Side-chain swaps in a minibinder against GMP synthase

The target was the ATP-PPase domain of glutamine-hydrolyzing GMP synthase from Baumannia cicadellinicola subsp. Homalodisca coagulata.

Target sequence: WTPNNIKENIINHIKEQVGKENVVLGLSGGVDSTVTAMLLHYAIGVNLTCIFIDNGLLRYNEASNIREIFSKNLSLNIIYVRSEDRFLRALAGIYNPEEKRKIIGRLFSEIFEEQARSLTKTATWLAQGTIYPDIIESAISHVSLTNVIKSHHNVGGLPNTLNLKLIEPLKNLFKDEVRKIGLELGLPFHMLYR

Starting binder sequence: QTRPISLAQFLAVMLVAFLKMLAAADGGDEDDYIDLLTDEEREQIHRLMYSDDADPEEARELIERVMARYEARRQ

Co-folded model of the target and the binder:
Amino acid sequence: WTPNNIKENIINHIKEQVGKENVVLGLSGGVDSTVTAMLLHYAIGVNLTCIFIDNGLLRYNEASNIREIFSKNLSLNIIYVRSEDRFLRALAGIYNPEEKRKIIGRLFSEIFEEQARSLTKTATWLAQGTIYPDIIESAISHVSLTNVIKSHHNVGGLPNTLNLKLIEPLKNLFKDEVRKIGLELGLPFHMLYR
Amino acid sequence: QTRPISLAQFLAVMLVAFLKMLAAADGGDEDDYIDLLTDEEREQIHRLMYSDDADPEEARELIERVMARYEARRQ
């Protein structure tokens, strides 16, 4: 096992699994999503689209930080989903804290669902930066299967099954392995070892 | 064998990606996103991501609850 061998194996597996199909990845600005973006970029190039959701409530220039990092290191196609005005308009004149929180929660679910509608038109794969501890820590608990008497009807005609498949390039890796692969990919040490 | 994902699975994946973004902000560790979730919610996310018959309404309600709680904590 070396970082270079694992990197090449993952890139080859992505190529075999995805072929020439389009992949979308949600960027978090963290190590896992960045290394995933790099591996996908080397495997499929222009067929990768990254998405960053900027809701304005985080009060950071995270969008500019992500653009700066990736424009200097590689040419990723990044779509910025700006939703700040949507939150501000929905909260205008709302003073009850509980009502505000309900509105905020509903807006997030609506925005994610709108992305599902948009992405199924242009992409075949959804990528996630899942690592091995993420899978293990979701501990197998035998929660009683709640009988879903009636599924929520799709609003706006969005189907319950999407034309997207999931790809998780890092799922067999621990965090220290992801960081080592990031170094091999040329990512800055300070980004990988915060 | 890779199968098409459900809407419920998509919503769970997006929630996790967004929570990792929130955890990584302010120089934080994205792995701490699990601290934004209860143990029950972590199990719920796993079920939504890997169950063949996950209900998208359950995913919507999870997103609403988690994000509402995050906003309350931020204030």

Binding was never measured, and every structure and outcome described here is a computed prediction.

The first variant carried F18→Y/K20→Y/D55→Y. F18 had rested on target F108 and F112, K20 had formed salt bridges with target D32 and D134, and D55 had no lasting partner. When the swaps were modeled, the stability of the complex was essentially unaffected, and the starting design remained the running best. Y18 added a hydrogen bond to target N55, and Y55 reached target H152. Y20 hydrogen-bonded to target D32 and K175, perhaps compensating for the lost salt bridges.

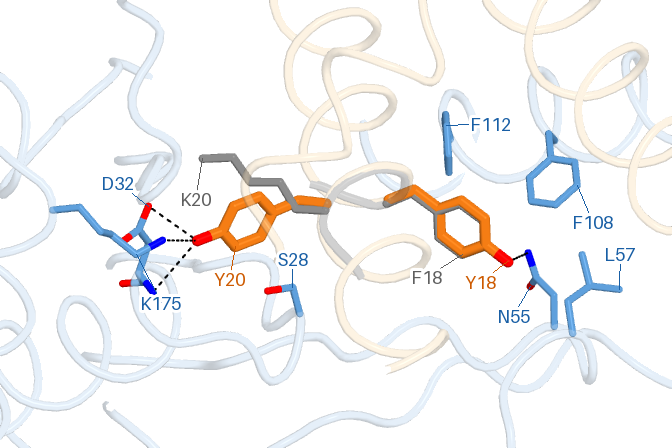
K20→Y and F18→Y near target D32, N55, F112 and K175, with old side chains in gray, new ones in orange and target residues in blue. Here and below, any dashes link polar atoms that lie close in one sampled model; the discussion ignores those that don't recur across predictions.

F10→D/L15→W/K20→L altered binder helix 1. F10 had sat among target A116, L119, L126, L162 and L164, L15 had grazed target F112, and K20 had paired with the two target aspartates. Carrying these swaps, the binder was predicted to bind far worse than the running best. It could not be placed reliably on the target. Putting a charge into the leucine-rich pocket was the likeliest cause, although that swap was not tested alone.

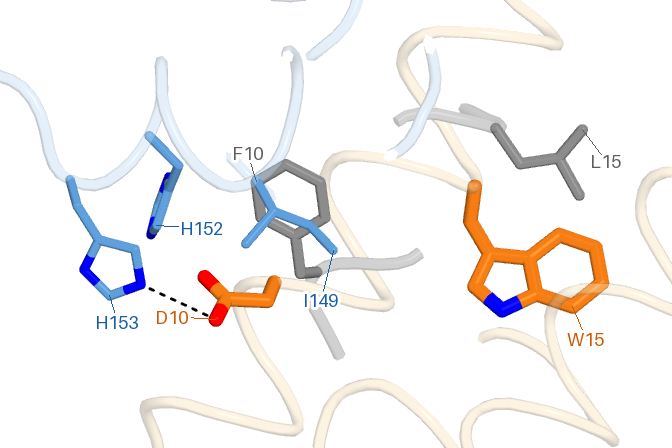
F10→D and L15→W near target I149, H152 and H153, with the old binder laid onto the new pose.

In V13→I/M14→F/R74→D, the old residues had contacted target L126 and Q128, F112, and the L57 backbone, respectively. The variant's predicted grip neither tightened nor loosened. I13 kept the same partners, F14 extended to target I53 and Q115, and D74 lost the backbone hydrogen bond, so gains and losses may have canceled.

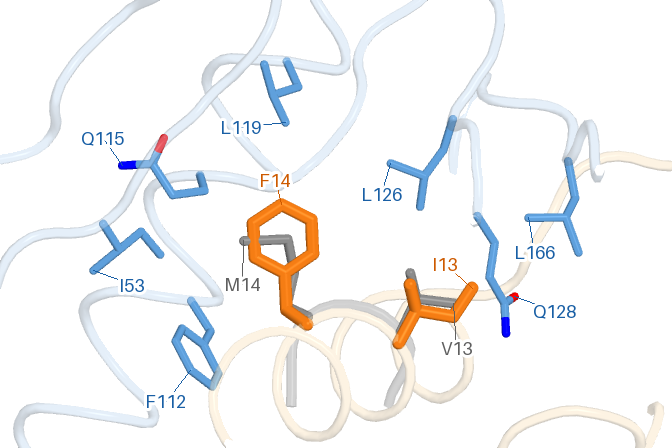
M14→F and V13→I beside target I53, F112, L126 and Q128.

F18→V/M21→T/P56→N replaced the ring on target F108 and F112, a methionine on target S28 and F52, and a proline skimming target N160. Predicted affinity showed no real departure from the running best. V18 retained target F112 and T21 hydrogen-bonded to the target S28 backbone, suggesting that smaller residues could serve at both positions.

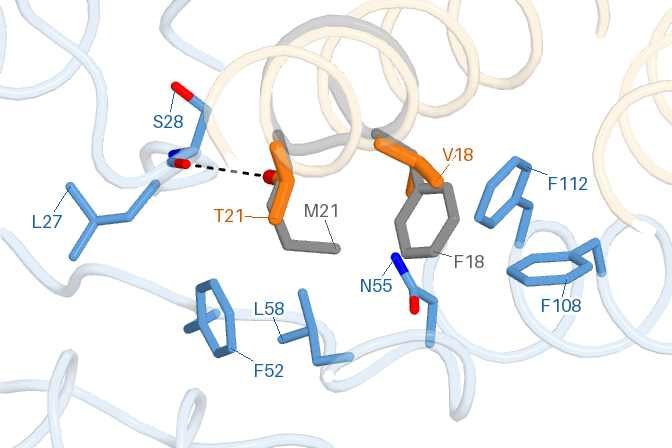
M21→T and F18→V with target S28, F52, N55 and F112.

V13→H/M14→Y/K20→H revisited the helix 1 positions facing target L126, F112 and D32. Applied to this binder, it yielded a design computed to be about equivalent to the running best. H13 hydrogen-bonded to target Q128 and Y14 spread onto target I53 and Q115, possibly balancing the salt bridges that H20 gave up.

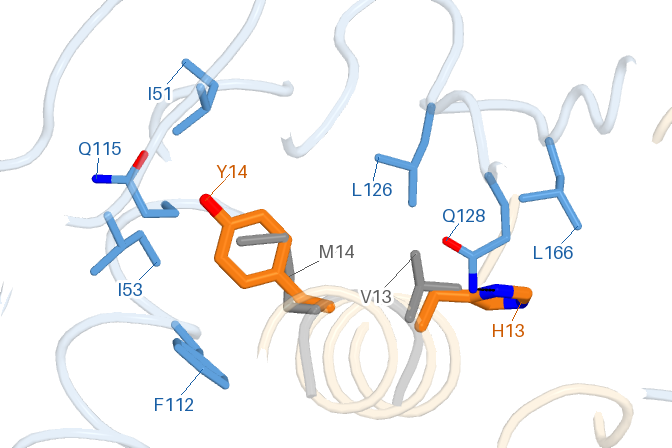
V13→H and M14→Y among target I53, F112, Q115 and Q128.

Next came F18→W/D31→E/M67→W. F18 and M67 had shared target F108, while D31 in helix 2 had formed a salt bridge with target K175. Once introduced, the swaps impaired predicted binding. W18 left target F108 and met I53, N55 and L58, W67 stayed on target F108, and E31 lost the salt bridge. Either crowding by the tryptophans or the missing charge pair could have been responsible.

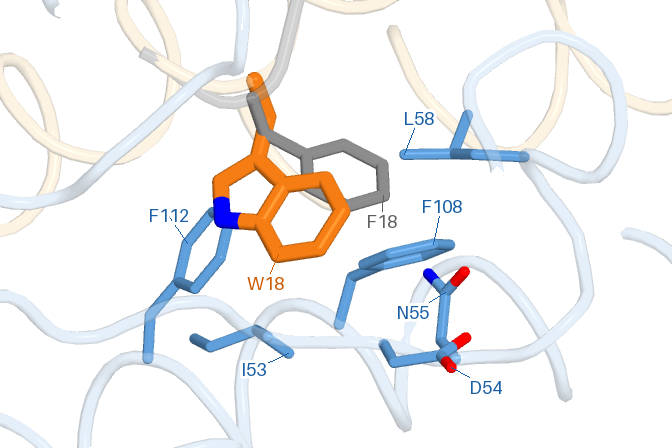
F18→W amid target I53, N55, L58, F108 and F112.

In Q9→I/D26→M/A68→W, Q9 had been free of the target, D26 had lain against target Y60, and A68 in helix 4 against target R101. The modeled complex was destabilized. M26 only brushed target R59, whereas W68 covered target P97, K100, R101 and I104. A large ring on this partly charged surface may not have repaid the contacts lost elsewhere.

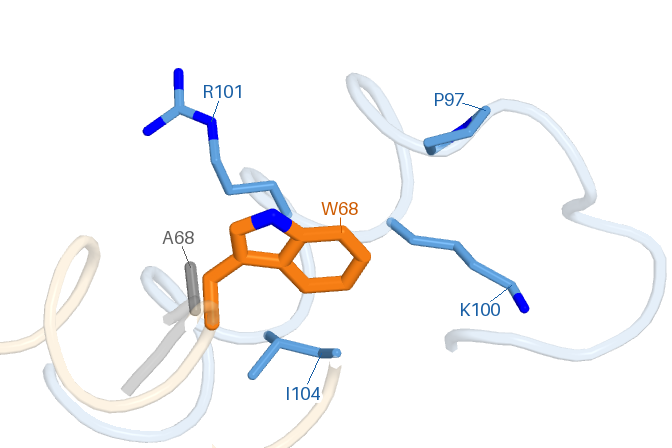
A68→W against target P97, K100, R101 and I104.

L7→Y/E30→K changed a leucine lying on target E113, N160 and L162, and a glutamate that bonded to the backbone of target V31 and D32 and paired with target K175. With both swaps, the binder was expected to bind far worse than the running best. Y7 kept the backbone bond to target N160. K30 paired with target D32 but lost its backbone bonds and sat near target K175. Repulsion there was a plausible cause, though the bulkier tyrosine could not be excluded.

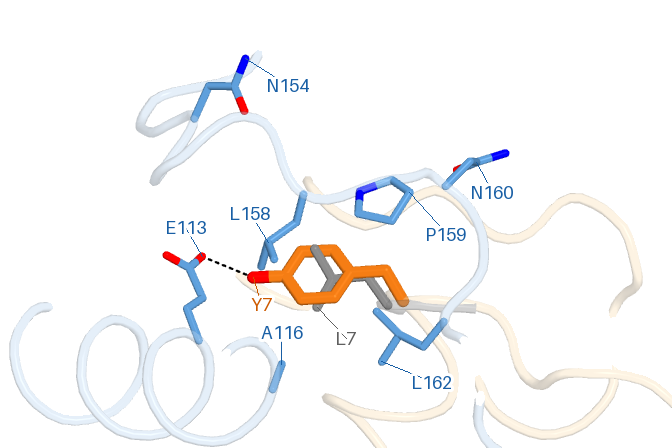
L7→Y near target E113, A116, N160 and L162.

T2→L/E30→S/D55→S removed the same glutamate, along with two loop residues that had little or no target contact. The modeled grip stayed about the same. L2 settled on target Q17, W125 and L145, and S30 hardly engaged. Binder D29 now paired with target K175, which may explain why the glutamate could be spared here.

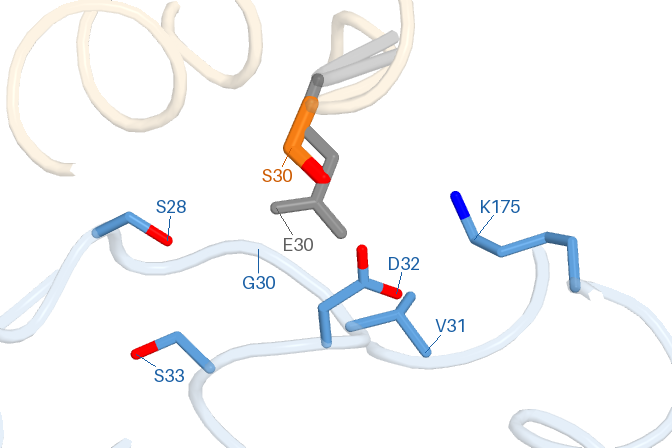
E30→S beside target G30, V31, D32 and K175.

In A17→V/K20→R, the alanine had scarcely reached target S28, and the lysine had bridged target D32 and D134. The pair yielded a slightly tighter binder in the prediction and became the running best. V17 packed against target G26 and S28, while R20 kept the salt bridge to target D32 but lay near the like charge of target K175. Better filling beside the target loop may have supplied the small gain.

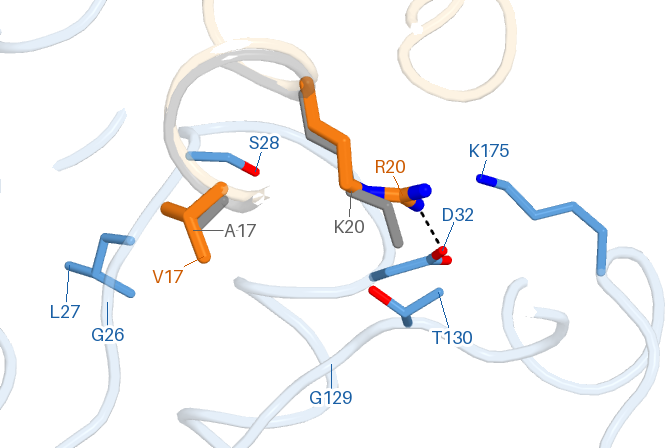
K20→R and A17→V with target G26, S28, D32 and K175.

M21→Q/A24→I/A25→E lay further along helix 1. M21 had touched target S28, F52 and L58, and both alanines had made only glancing contact around target E62. These swaps improved predicted binding and were carried forward. Q21 hydrogen-bonded to the target I53 backbone, I24 met target G29, and E25 lay on target L58 and E62 with a backbone bond to target R59. Together they appeared to fit the target's loops more closely.

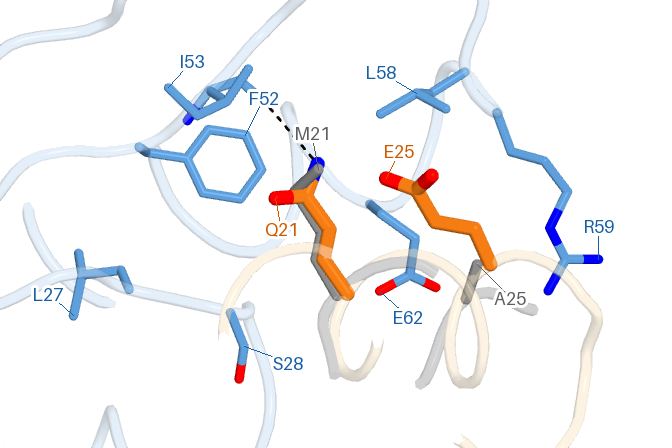
M21→Q and A25→E near target S28, I53, L58, R59 and E62.

In R3→E/L37→M/Y50→R, only Y50 in helix 3 had held a firm contact, with target I136. Computed affinity stayed level with the running best. R50 hydrogen-bonded to target I136, S141 and H142, while the other two positions remained peripheral. Such polar bonds may have done little more than replace bonds to water.

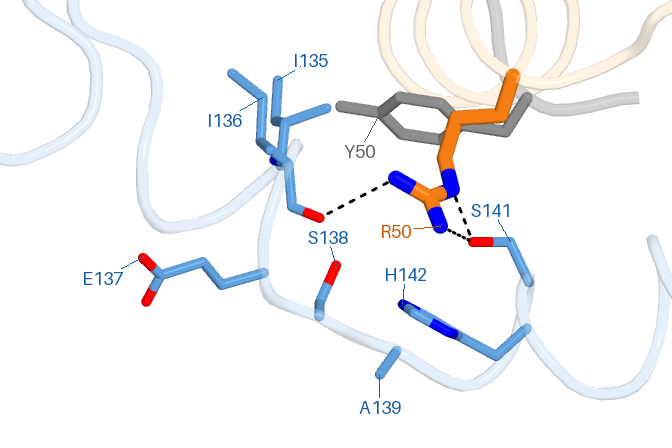
Y50→R alongside target I136, S141 and H142.

V13→L/V17→S/R60→N replaced a valine on target L126, another on target G26 and S28, and an arginine paired with target E113. It yielded a binder predicted to be looser. L13 shifted to target Q128, S17 made only faint contact, and N60 reduced the salt bridge to a hydrogen bond. Lost packing and lost charge pairing may both have contributed.

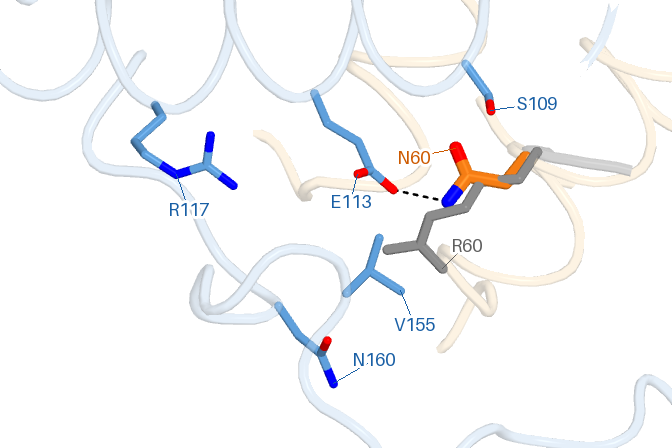
R60→N near target S109, E113 and R117.

In H46→D/Y50→Q/A72→E, H46 had lacked a stable partner, Y50 had touched target I136, and A72 target R101. The swaps had no appreciable effect on modeled binding. D46 and Q50 both reached target H142, and E72 stayed on target R101. Polar contacts around target H142 again seemed to add little.

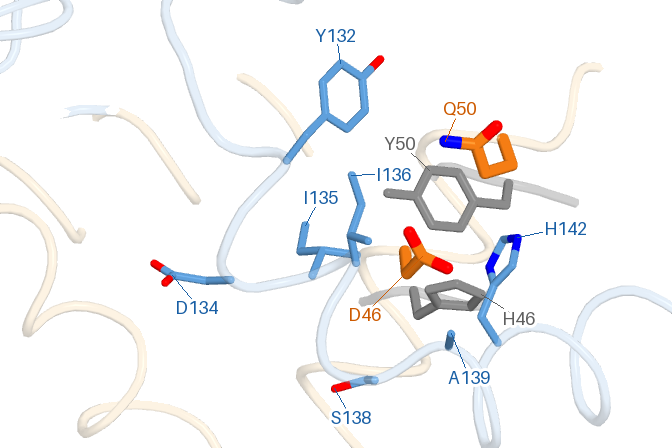
Y50→Q and H46→D with target I135, I136 and H142.

V13→T/D52→F/E64→S changed the valine on target L126, an unengaged loop aspartate, and a glutamate lying along target G105, R106 and S109. When it was modeled, the complex was destabilized. T13 hydrogen-bonded to target Q128, F52 found no partner, and S64 kept only target G105. The new polar bonds probably failed to make up for lost packing.

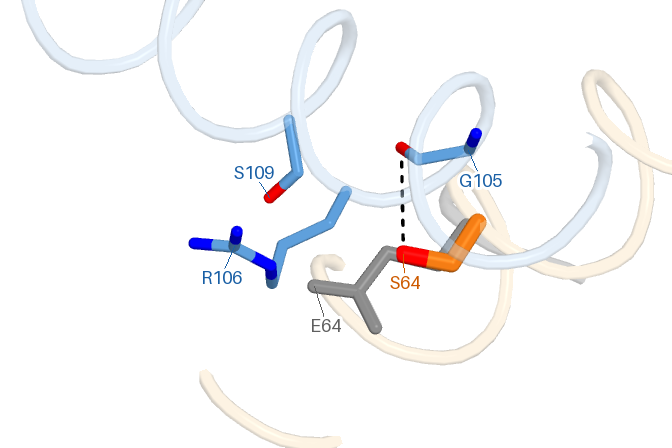
E64→S beside target G105, R106 and S109.

In Q21→H/I24→Q/A72→E, the old residues had engaged the target I53 backbone, target G29 and target R101, respectively. Carrying these swaps, the binder was predicted to bind worse than the running best. H21 bonded to the target S28 backbone instead, Q24 bonded to that of target G29, and binder E25 lost target L58 and R59. Since A72→E had already appeared in a neutral variant, the helix 1 swaps were the likelier cause.

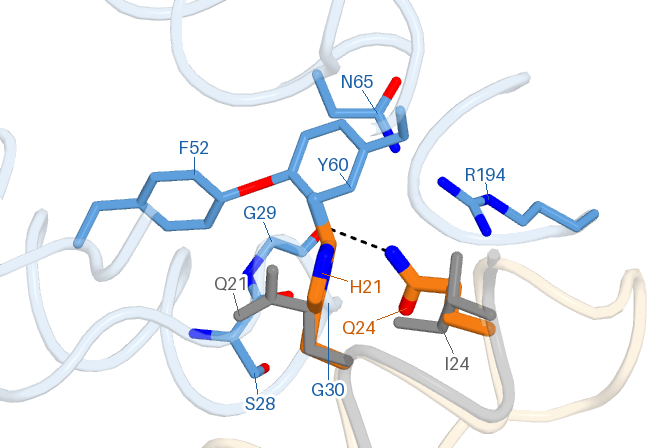
Q21→H and I24→Q among target S28, G29, F52, Y60 and R194.

Q21→S/A72→Y/Q75→Y replaced the same glutamine and two residues near target R101. The expected grip was neither tighter nor looser. S21 bonded to the target S28 backbone and touched target L58, while the tyrosines made little or no contact. The bond to target I53 therefore seemed replaceable.

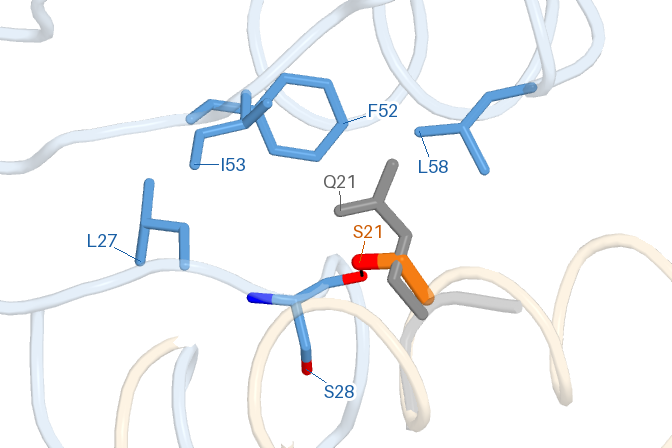
Q21→S with target S28, F52, I53 and L58.

In V13→I/M49→V/E57→D, V13 had rested on target L126, and the other two had no persistent contacts. Predicted affinity improved over the running best, and the swaps were kept. I13 spanned target L126 and Q128, while V49 and D57 only skimmed the target. Binder H46 gained target I135, and binder Y50 moved from target I136 to bond with target E168. V13→I had earlier been part of a neutral variant, so the gain may have depended on these helix 3 changes; the contacts did not settle the matter.

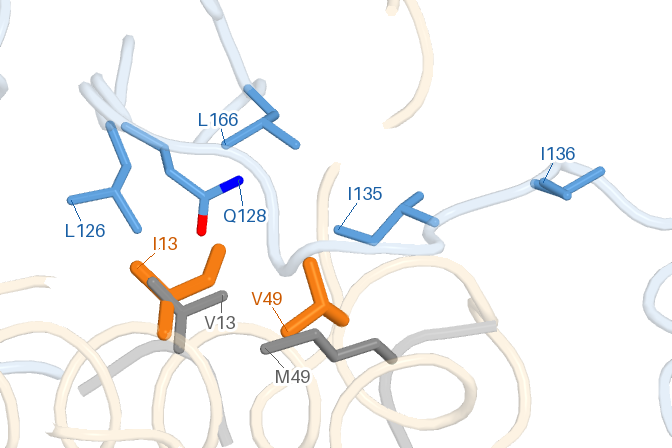
V13→I and M49→V near target L126, Q128, I135 and I136.

This last variant was the best overall. It combined V13→I/A17→V/K20→R/M21→Q/A24→I/A25→E/M49→V/E57→D, had a confidently modeled interface, and was predicted to bind far better than the starting design.

Final binder sequence: QTRPISLAQFLAIMLVVFLRQLAIEDGGDEDDYIDLLTDEEREQIHRLVYSDDADPDEARELIERVMARYEARRQ

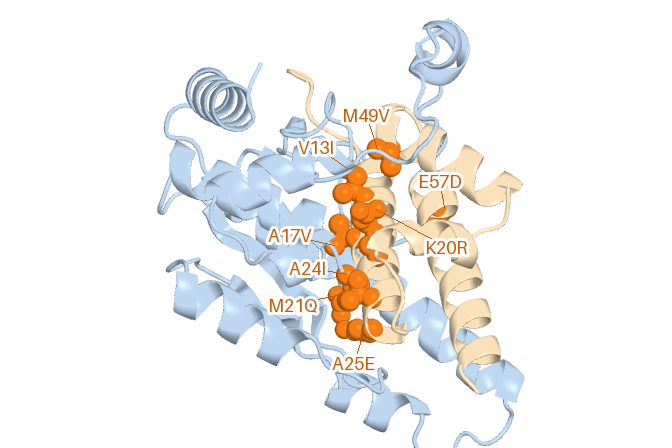
The final complex, with the target in pale blue, the binder in pale orange and side chains that differ from the start as orange spheres.

The predictions favored a hydrophobic face built on helix 1 and the loop before it. Binder I5 and L7 made backbone bonds to the target loop spanning N160 to L164, binder F10 filled the leucine-rich pocket, and binder L11, M14, F18, I63 and M67 covered target F108 and F112. The gains came with branched nonpolar residues at binder positions 13, 17 and 24, accompanied by R20, Q21, E25, V49 and D57, though no swap was tested alone. The favored charges were acidic residues around binder positions 29 to 31 for target K175, and basic ones at positions 20 and 60 for target D32 and E113.

The predictions most strongly disfavored variants with aspartate at binder position 10, or with tyrosine at 7 and lysine at 30. They also went against those carrying tryptophan at 18, 67 or 68, small polar residues at 13, 17 or 64, or histidine at 21 with glutamine at 24. Extra polar contacts around target H142 brought no evident benefit, whereas modest enlargement along helix 1 accompanied every predicted gain.